Scientist: The binder covers a mostly helical surface of a phage gp6-like head-tail connector protein from Bacillota. It is a nanobody, and both chains are numbered sequentially.

The target is: MPGMTLLDKVKLHLRIDGSGDDVLLASLVSAAKQYLLNAGVREPNVEEEGNGKLSLYELAVSLYVGMIYDGDEKSKLDRAMTAIILQLKDYSGGDESA

The starting nanobody is: QVQLQESGGGLVQAGGSLRLSCAASGTISKYILMGWYRQAPGKERELVASIINGGDTNYADSVKGRFTISRDNAKNTVYLQMNSLKPEDTAVYYCAVFRGGRSLRRGGFAYWGQGTQVTVSS

Here is the predicted structure of the unmutated complex.
């Protein structure tokens, strides 16, 4: 939806109502971005929305935040997250040549 | 297990400053998230400042620009610098760390300090 922040999209994915955990969730989004950056994936700019990279990045952030927020430590680095990171790196490889 | 001990609270006049410290008995650099909560009488606990392992910080709107969270990993200590204090900042302040394995949706921070009182008089 136009105008939704990354935090808003994460809250939608996690079915979080209200704003009582917004500071906590913003911190977890920051942690997710750092985790992805350390894995070689930077946050896409808005011009990358049309090729699916932004949507996939937002999914990765939501999965990371959800894993932490809901307490499933064993799923932190599961195969789905790894596969998404590899897909995101494919997009990034094309962007750096410009 | 980690033990957390807050210090630096006290009575201060409005407009004043305090620096809270949270000494940890374990290695804090391995936690995803560390933060300061506060609880005023009759209110629920509120996260006012947080810092992640990578150094990024987040603040509640009510304290943004006035409070600064920081950490010193060598000393296993988290700090909260509180400037331009207001009577509304009066609360017990708690240090908390998150290491995973418990749901935050269910209030499951694993480790809390005992709290330090901050009282801001007008």
């Amino acid at each position: 939806m136009p105008g939704m922040t990354l935090l808003d999209k994460v809250k939608l994915h996690l079915r979080i109502d209200g704003s009582g955990d917004d500071v906590l969730l913003a911190s977890l989004v920051s942690a997710a971005k750092q985790y992805l950056l350390n894995a070689g994936v930077r946050e896409p700019n808005v011009e990358e929305e049309g090729n699916g990279k932004l949507s996939l990045y937002e999914l990765a952030v939501s999965l990371y935040v959800g894993m932490i927020y809901d307490g499933d430590e064993k799923s932190k680095l599961d195969r789905a997250m790894t596969a998404i990171i590899l897909q995101l790196k494919d997009y990034s490889g094309g962007d750096e040549s410009a | 297990q980690v033990q957390l001990q807050e210090s630096g609270g006290g009575l201060v006049q409005a407009g004043g400053s305090l620096r809270l410290s949270c000494a940890a008995s374990g290695t804090i650099s391995k936690y995803i998230l560390m933060g300061w909560y506060r609880q005023a009488p009759g209110k629920e606990r509120e996260l006012v400042a947080s810092i992640i392992n990578g150094g990024d910080t987040n603040y509640a709107d009510s304290v943004k620009g006035r409070f600064t969270i920081s950490r010193d990993n060598a000393k296993n200590t988290v700090y909260l610098q509180m400037n331009s204090l207001k009577p509304e900042d009066t609360a017990v302040y708690y240090c908390a760390v998150f290491r995973g394995g418990r749901s935050l949706r269910r209030g499951g921070f694993a480790y809390w300090g005992q709290g330090t009182q901050v009282t801001v008089s007008s």

Colleague: The nanobody's CDR2 lies along the target helix around S27, while CDR3 reaches the target's I68, Y69 and D70. Nothing here is measured; all structures and effects on binding are model predictions.

Scientist: The starting design is the current lead, and its K30, in CDR1, has no lasting hold on the target. Assume K to S at position 30 were introduced. Is binding predicted to drop?

Colleague: No, it's predicted to stay about level. Serine makes no contact either, which probably explains the indifference. The binder's F109 leaves target L24 at no evident cost. The mutation isn't kept.

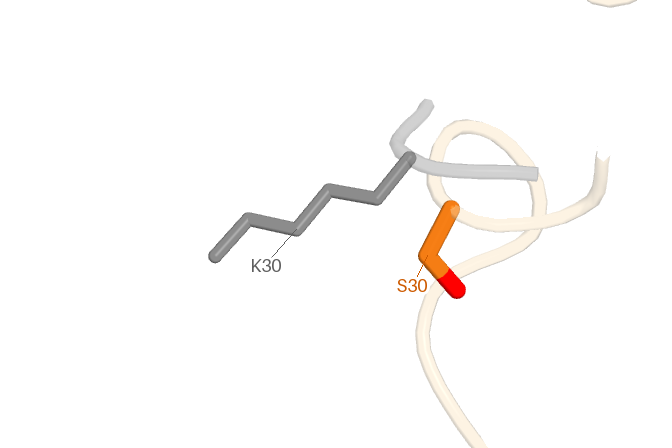
K to S at position 30, with no target residue near enough to draw; close-ups show old side chains in gray, new ones in orange and target residues in blue. Each close-up shows one of several predicted models, with close polar atoms joined by dashes; the discussion ignores those that don't recur across predictions.

Scientist: In CDR3, F98 rests on target I68, while L104 contacts target L24 and Y69 and makes a backbone hydrogen bond with Y69. What's the likely effect of F to H at position 98 with L to F at position 104?

Colleague: Likely a loss in binding. The more polar H98 only grazes I68, while F104 keeps leucine's contacts and adds I68. Weaker nonpolar contact at 98 or extra bulk at 104 could be responsible.

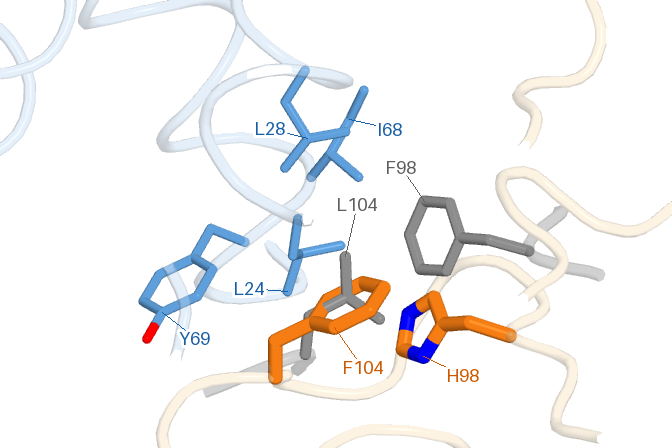
L to F at position 104 and F to H at position 98, with target L24, L28, I68 and Y69.

Scientist: D56 in CDR2 brushes target S30. S103 in CDR3 hydrogen-bonds to the target's Y69 backbone and leans on D70. In the model, does D to Q at position 56 with S to P at position 103 tighten or loosen the complex?

Colleague: It loosens the modelled complex. The binder shifts, Q56 hydrogen-bonds to target Y64, and P103 loses serine's contacts. Proline lacks a hydroxyl and may distort the loop, though either mutation could contribute.

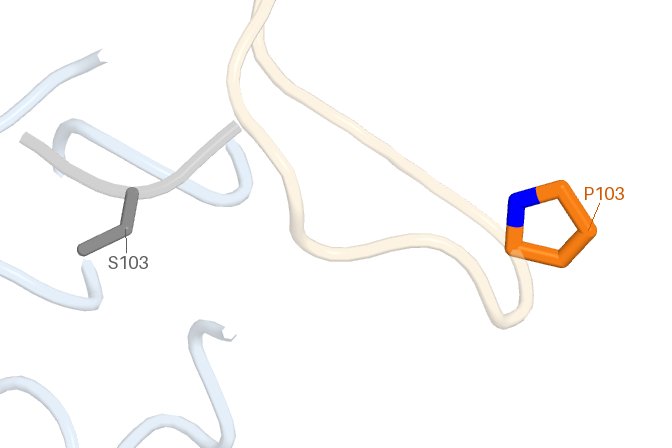
S to P at position 103, with the old binder laid onto the new pose and no target residue near enough to draw.

Scientist: S50 in CDR2 hydrogen-bonds to target S27, and R102 in CDR3 skims target I68 and G71. Does S to T at position 50 with R to I at position 102 reduce predicted affinity?

Colleague: No, predicted affinity seems to increase. T50 keeps the hydrogen bond and also nestles against S27, plausibly through its added methyl. I102 only skims I68, Y69 and G71. The credit can't be divided, and both mutations enter the current lead.

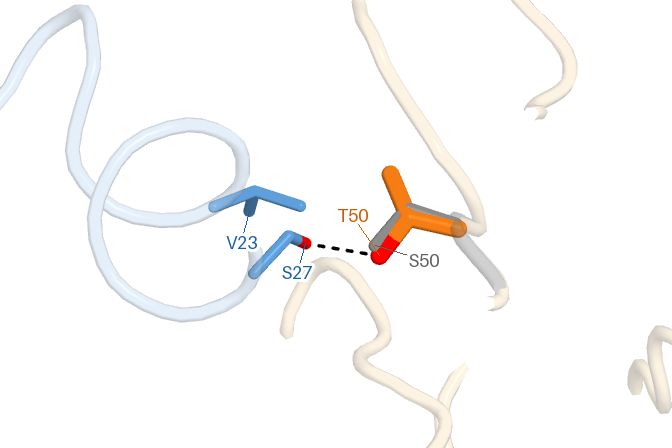
S to T at position 50, with target V23 and S27.

Scientist: I32 in CDR1 sits against target I68. Classify the predicted effect of I to L at position 32: enhancing, neutral, or detrimental?

Colleague: Roughly neutral. Leucine keeps I68 and also reaches target A31, but the two similar nonpolar side chains apparently serve equally well. I32 stays.

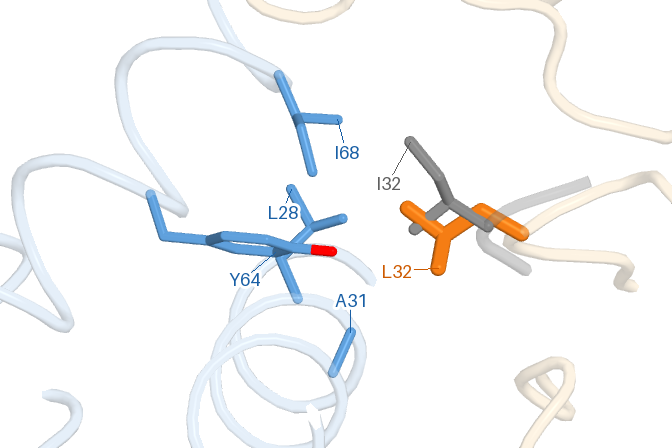
I to L at position 32, with target L28, A31, Y64 and I68.

Scientist: In the current lead, N58 in CDR2 touches target A26. Assume N to V at position 58 were introduced. Is binding predicted to drop?

Colleague: No, it's predicted to rise. Valine fits against target V23, A26 and S27. This largely nonpolar patch probably suits a branched hydrocarbon better than an amide. V58 joins the current lead.

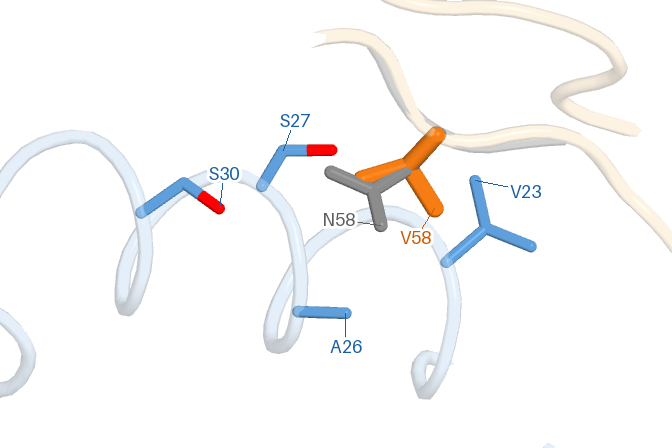
N to V at position 58, with target V23, A26, S27 and S30.

Scientist: N53 in CDR2 has no regular partner, and F98 rests on target I68. What's the likely effect of N to R at position 53 with F to R at position 98?

Colleague: Likely a large loss in binding. The model can't place this mutant reliably, so its contacts are unknown. A charge beside nonpolar I68 may be costly, but R53 could also matter.

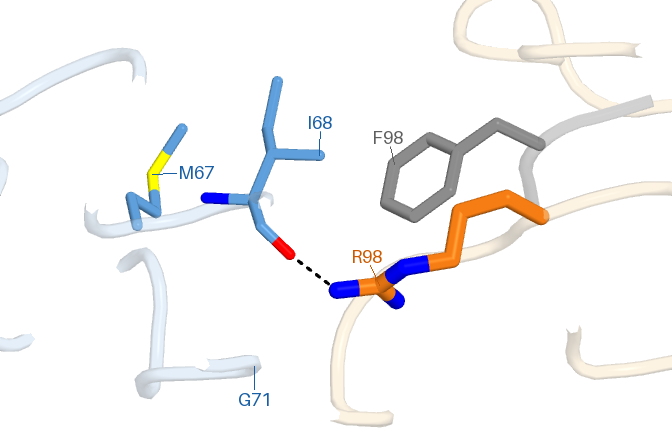
F to R at position 98, with target M67, I68 and G71.

Scientist: I52 in CDR2 lies against target S30 and A31, and D56 brushes S30. Does I to R at position 52 with D to E at position 56 tighten or loosen the modelled complex?

Colleague: It loosens the modelled complex greatly, again leaving no trustworthy placement. My guess is that long, charged arginine fits poorly against the helix, although E56 isn't tested separately.

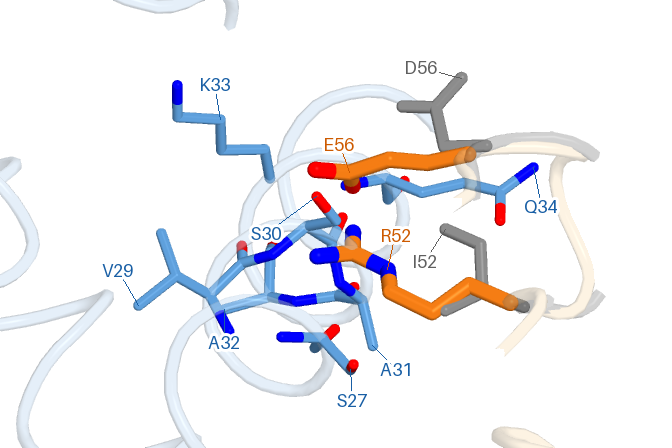
I to R at position 52 and D to E at position 56, laid onto the earlier pose, with target S27 and V29 through Q34.

Scientist: Does I to N at position 52 alone, facing those same target residues S30 and A31, reduce predicted affinity?

Colleague: Yes, predicted affinity seems to decrease. Asparagine hydrogen-bonds to S30 but gives up the snug fit against S30 and A31. The bond apparently doesn't repay the lost nonpolar contact.

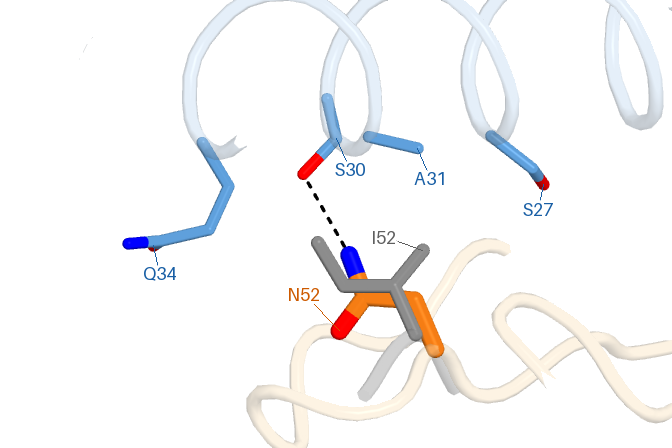
I to N at position 52, with target S27, S30, A31 and Q34.

Scientist: G54 in CDR2 just reaches target Q34. Is G to T at position 54 predicted to be enhancing, neutral, or detrimental?

Colleague: Detrimental. Threonine makes fuller contact with Q34, so the contacts don't explain it. Perhaps the loop needs glycine's backbone freedom.

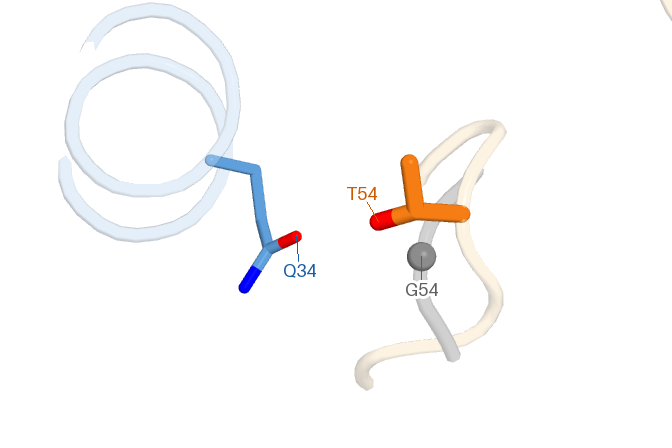
G to T at position 54, with target Q34.

Scientist: T50 hydrogen-bonds to and touches target S27. R105 in CDR3 forms a salt bridge with target D70, lies against Y69, and hydrogen-bonds to the backbones of L14 and Y69. Assume T to M at position 50 and R to P at position 105 were introduced. Is binding predicted to drop?

Colleague: Yes, predicted to drop sharply, with the binder sitting differently. M50 touches S27 and L28 without the hydrogen bond, and P105 loses all of arginine's contacts. Proline has neither a charge nor a backbone NH, which plausibly matters, though methionine may share the blame.

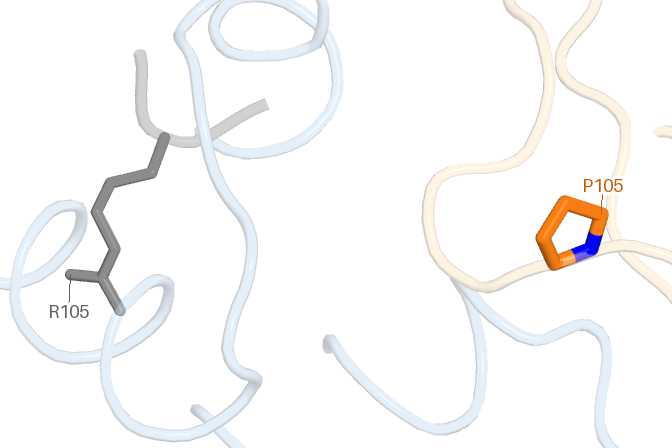
R to P at position 105, with the old binder laid onto the new pose and no target residue near enough to draw.

Scientist: V58 covers target V23, A26 and S27, while L104 meets target L24 and Y69. What's the likely effect of V to A at position 58 with L to W at position 104?

Colleague: Likely a large loss in binding. Alanine hardly reaches valine's patch. Tryptophan keeps leucine's contacts and adds target L28 and I68, yet that doesn't rescue the mutant. Position 58 may be underfilled, position 104 crowded, or both.

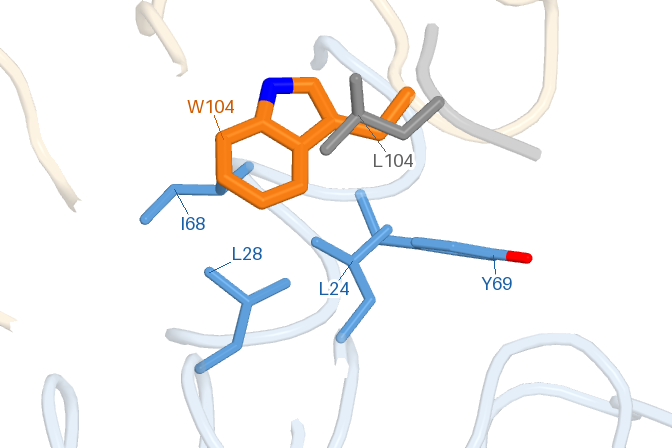
L to W at position 104, with target L24, L28, I68 and Y69.

Scientist: I52 contacts target S30 and A31, and R105 engages target L14, Y69 and D70. Does I to L at position 52 with R to H at position 105 tighten or loosen the modelled complex?

Colleague: It loosens the modelled complex greatly. Leucine preserves isoleucine's contacts. Histidine holds on to Y69 but loses the D70 salt bridge and the L14 bond, making this shorter, mostly uncharged side chain the likelier cause.

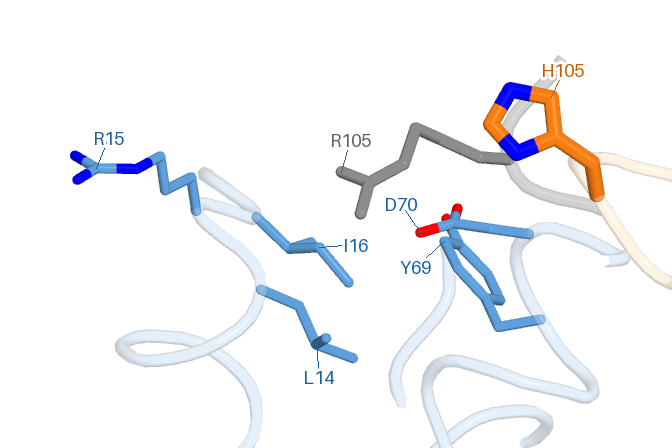
R to H at position 105, with target L14, R15, I16, Y69 and D70.

Scientist: D56 only brushes target S30. Does D to R at position 56 reduce predicted affinity?

Colleague: No, predicted affinity seems steady. Arginine lies along S30 and hydrogen-bonds to target Q34, but exposed polar contacts may gain little over contact with water. D56 stays.

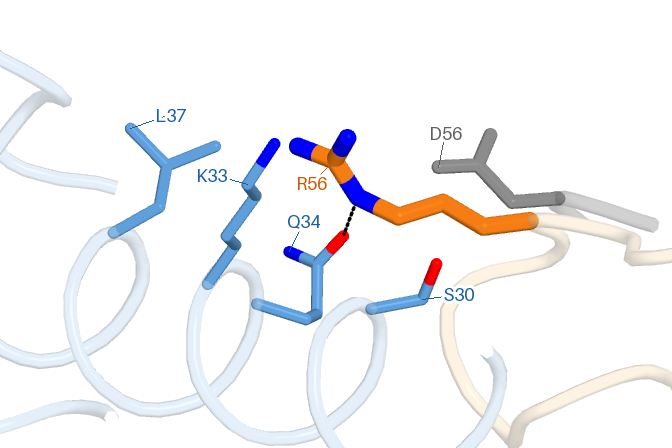
D to R at position 56, with target S30, K33, Q34 and L37.

Scientist: R105 still engages target L14, Y69 and D70. Classify the predicted effect of R to N at position 105 alone: enhancing, neutral, or detrimental?

Colleague: Detrimental. Asparagine keeps none of those contacts. The binder's S103 also leaves D70, and its L104 no longer leans on Y69. Arginine's reach and charge seem to anchor this stretch of CDR3.

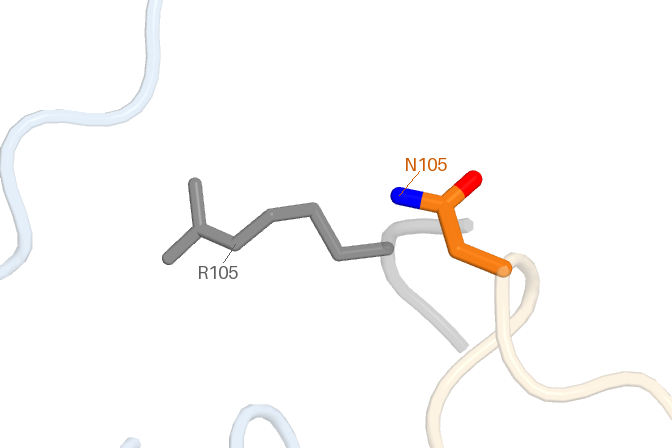
R to N at position 105, with the old binder laid onto the new pose and no target residue near enough to draw.

Scientist: V58 sits on target V23, A26 and S27, and L104 on target L24 and Y69. Assume V to S at position 58 and L to A at position 104 were introduced. Is binding predicted to drop?

Colleague: Yes, predicted to drop steeply. Serine only grazes its patch, and alanine keeps Y69, including the backbone bond, but loses L24. Both remove nonpolar surface, so both may contribute.

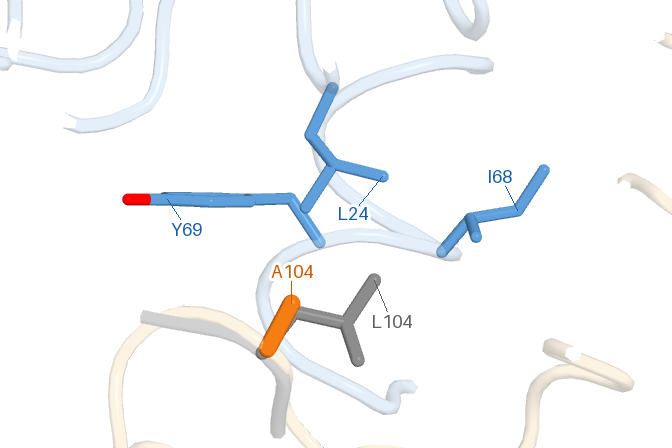
L to A at position 104, with target L24, I68 and Y69.

Scientist: F98 rests on target I68, and S103 on target D70. What's the likely effect of F to L at position 98 with S to D at position 103?

Colleague: Likely no real change in binding. L98 only skims target L28 and I68, and D103 brings negative charge near D70. The binder's L104 gains I68 and its F109 gains L24, which may compensate. Neither mutation is kept.

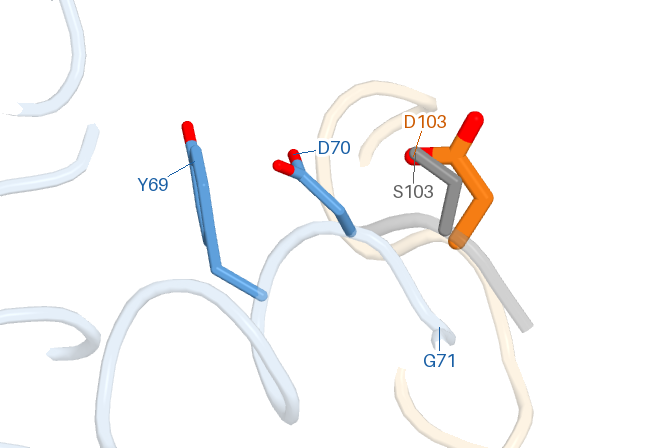
S to D at position 103, with target Y69, D70 and G71.

Scientist: Neither G100 nor G107 in CDR3 holds the target. Does G to F at position 100 with G to Y at position 107 tighten or loosen the modelled complex?

Colleague: It tightens the modelled complex. F100 settles against target I68, K74 and L77, while Y107 stays clear. The binder's G101 gains a backbone hydrogen bond with target D72, L104 reaches L28, and F109 meets L24, although I32 leaves I68 and R105 loses its L14 bond. The ring covering nonpolar surface is the likeliest explanation, but Y107 could help shape the loop. Both are kept.

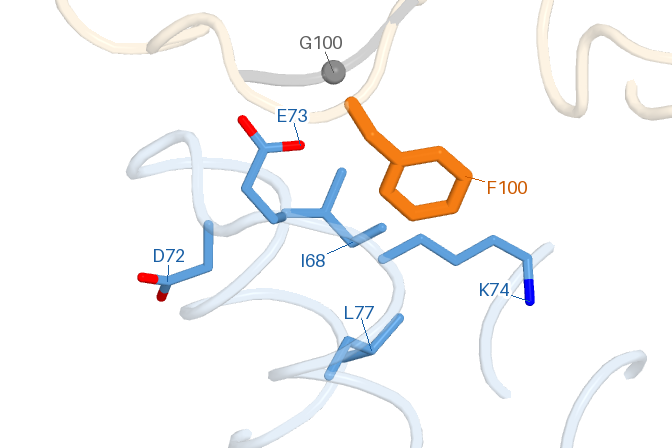
G to F at position 100, with target I68, D72, E73, K74 and L77.

Scientist: Which design is best overall?

Colleague: That mutant, carrying T50, V58, F100, I102 and Y107. It is predicted to bind far better than the start, with a confidently modelled interface.

Its sequence is: QVQLQESGGGLVQAGGSLRLSCAASGTISKYILMGWYRQAPGKERELVATIINGGDTVYADSVKGRFTISRDNAKNTVYLQMNSLKPEDTAVYYCAVFRFGISLRRYGFAYWGQGTQVTVSS

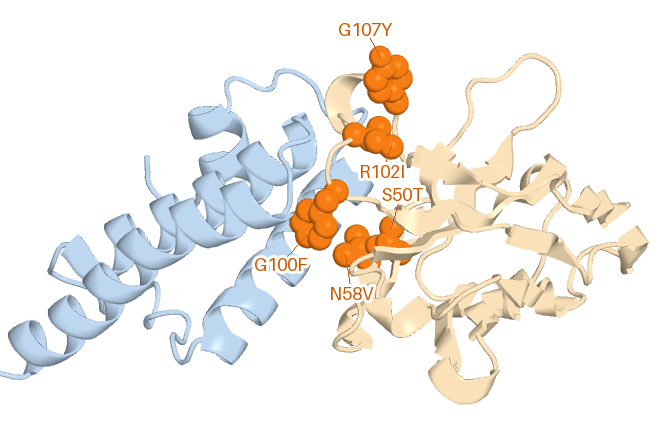
The final complex, with the target pale blue, the binder pale orange and side chains that differ from the start as orange spheres.

Scientist: So what does this target want from a binder?

Colleague: Along the target helix from V23 to A31, the predictions favor compact side chains: valine at binder position 58, isoleucine at 52, and a hydroxyl at 50, here threonine, to bond with target S27. The binder's L33, L47 and F109 add nonpolar cover.

In CDR3, they favor arginine at 105 for target Y69 and D70, leucine at 104 for L24, L28 and Y69, and nonpolar residues at 98 and 100, with F100 extending the interface to K74 and L77. Binder positions 30, 32 and 56 tolerate the single mutations tried.

The predictions argue against replacing R105, putting asparagine at 52 or putting threonine at 54. With less certainty, because the mutations come in pairs, they disfavor shrinking 58, resizing 104, arginine at 52 or 98, and proline at 103. Extra contacts alone don't ensure better predicted binding.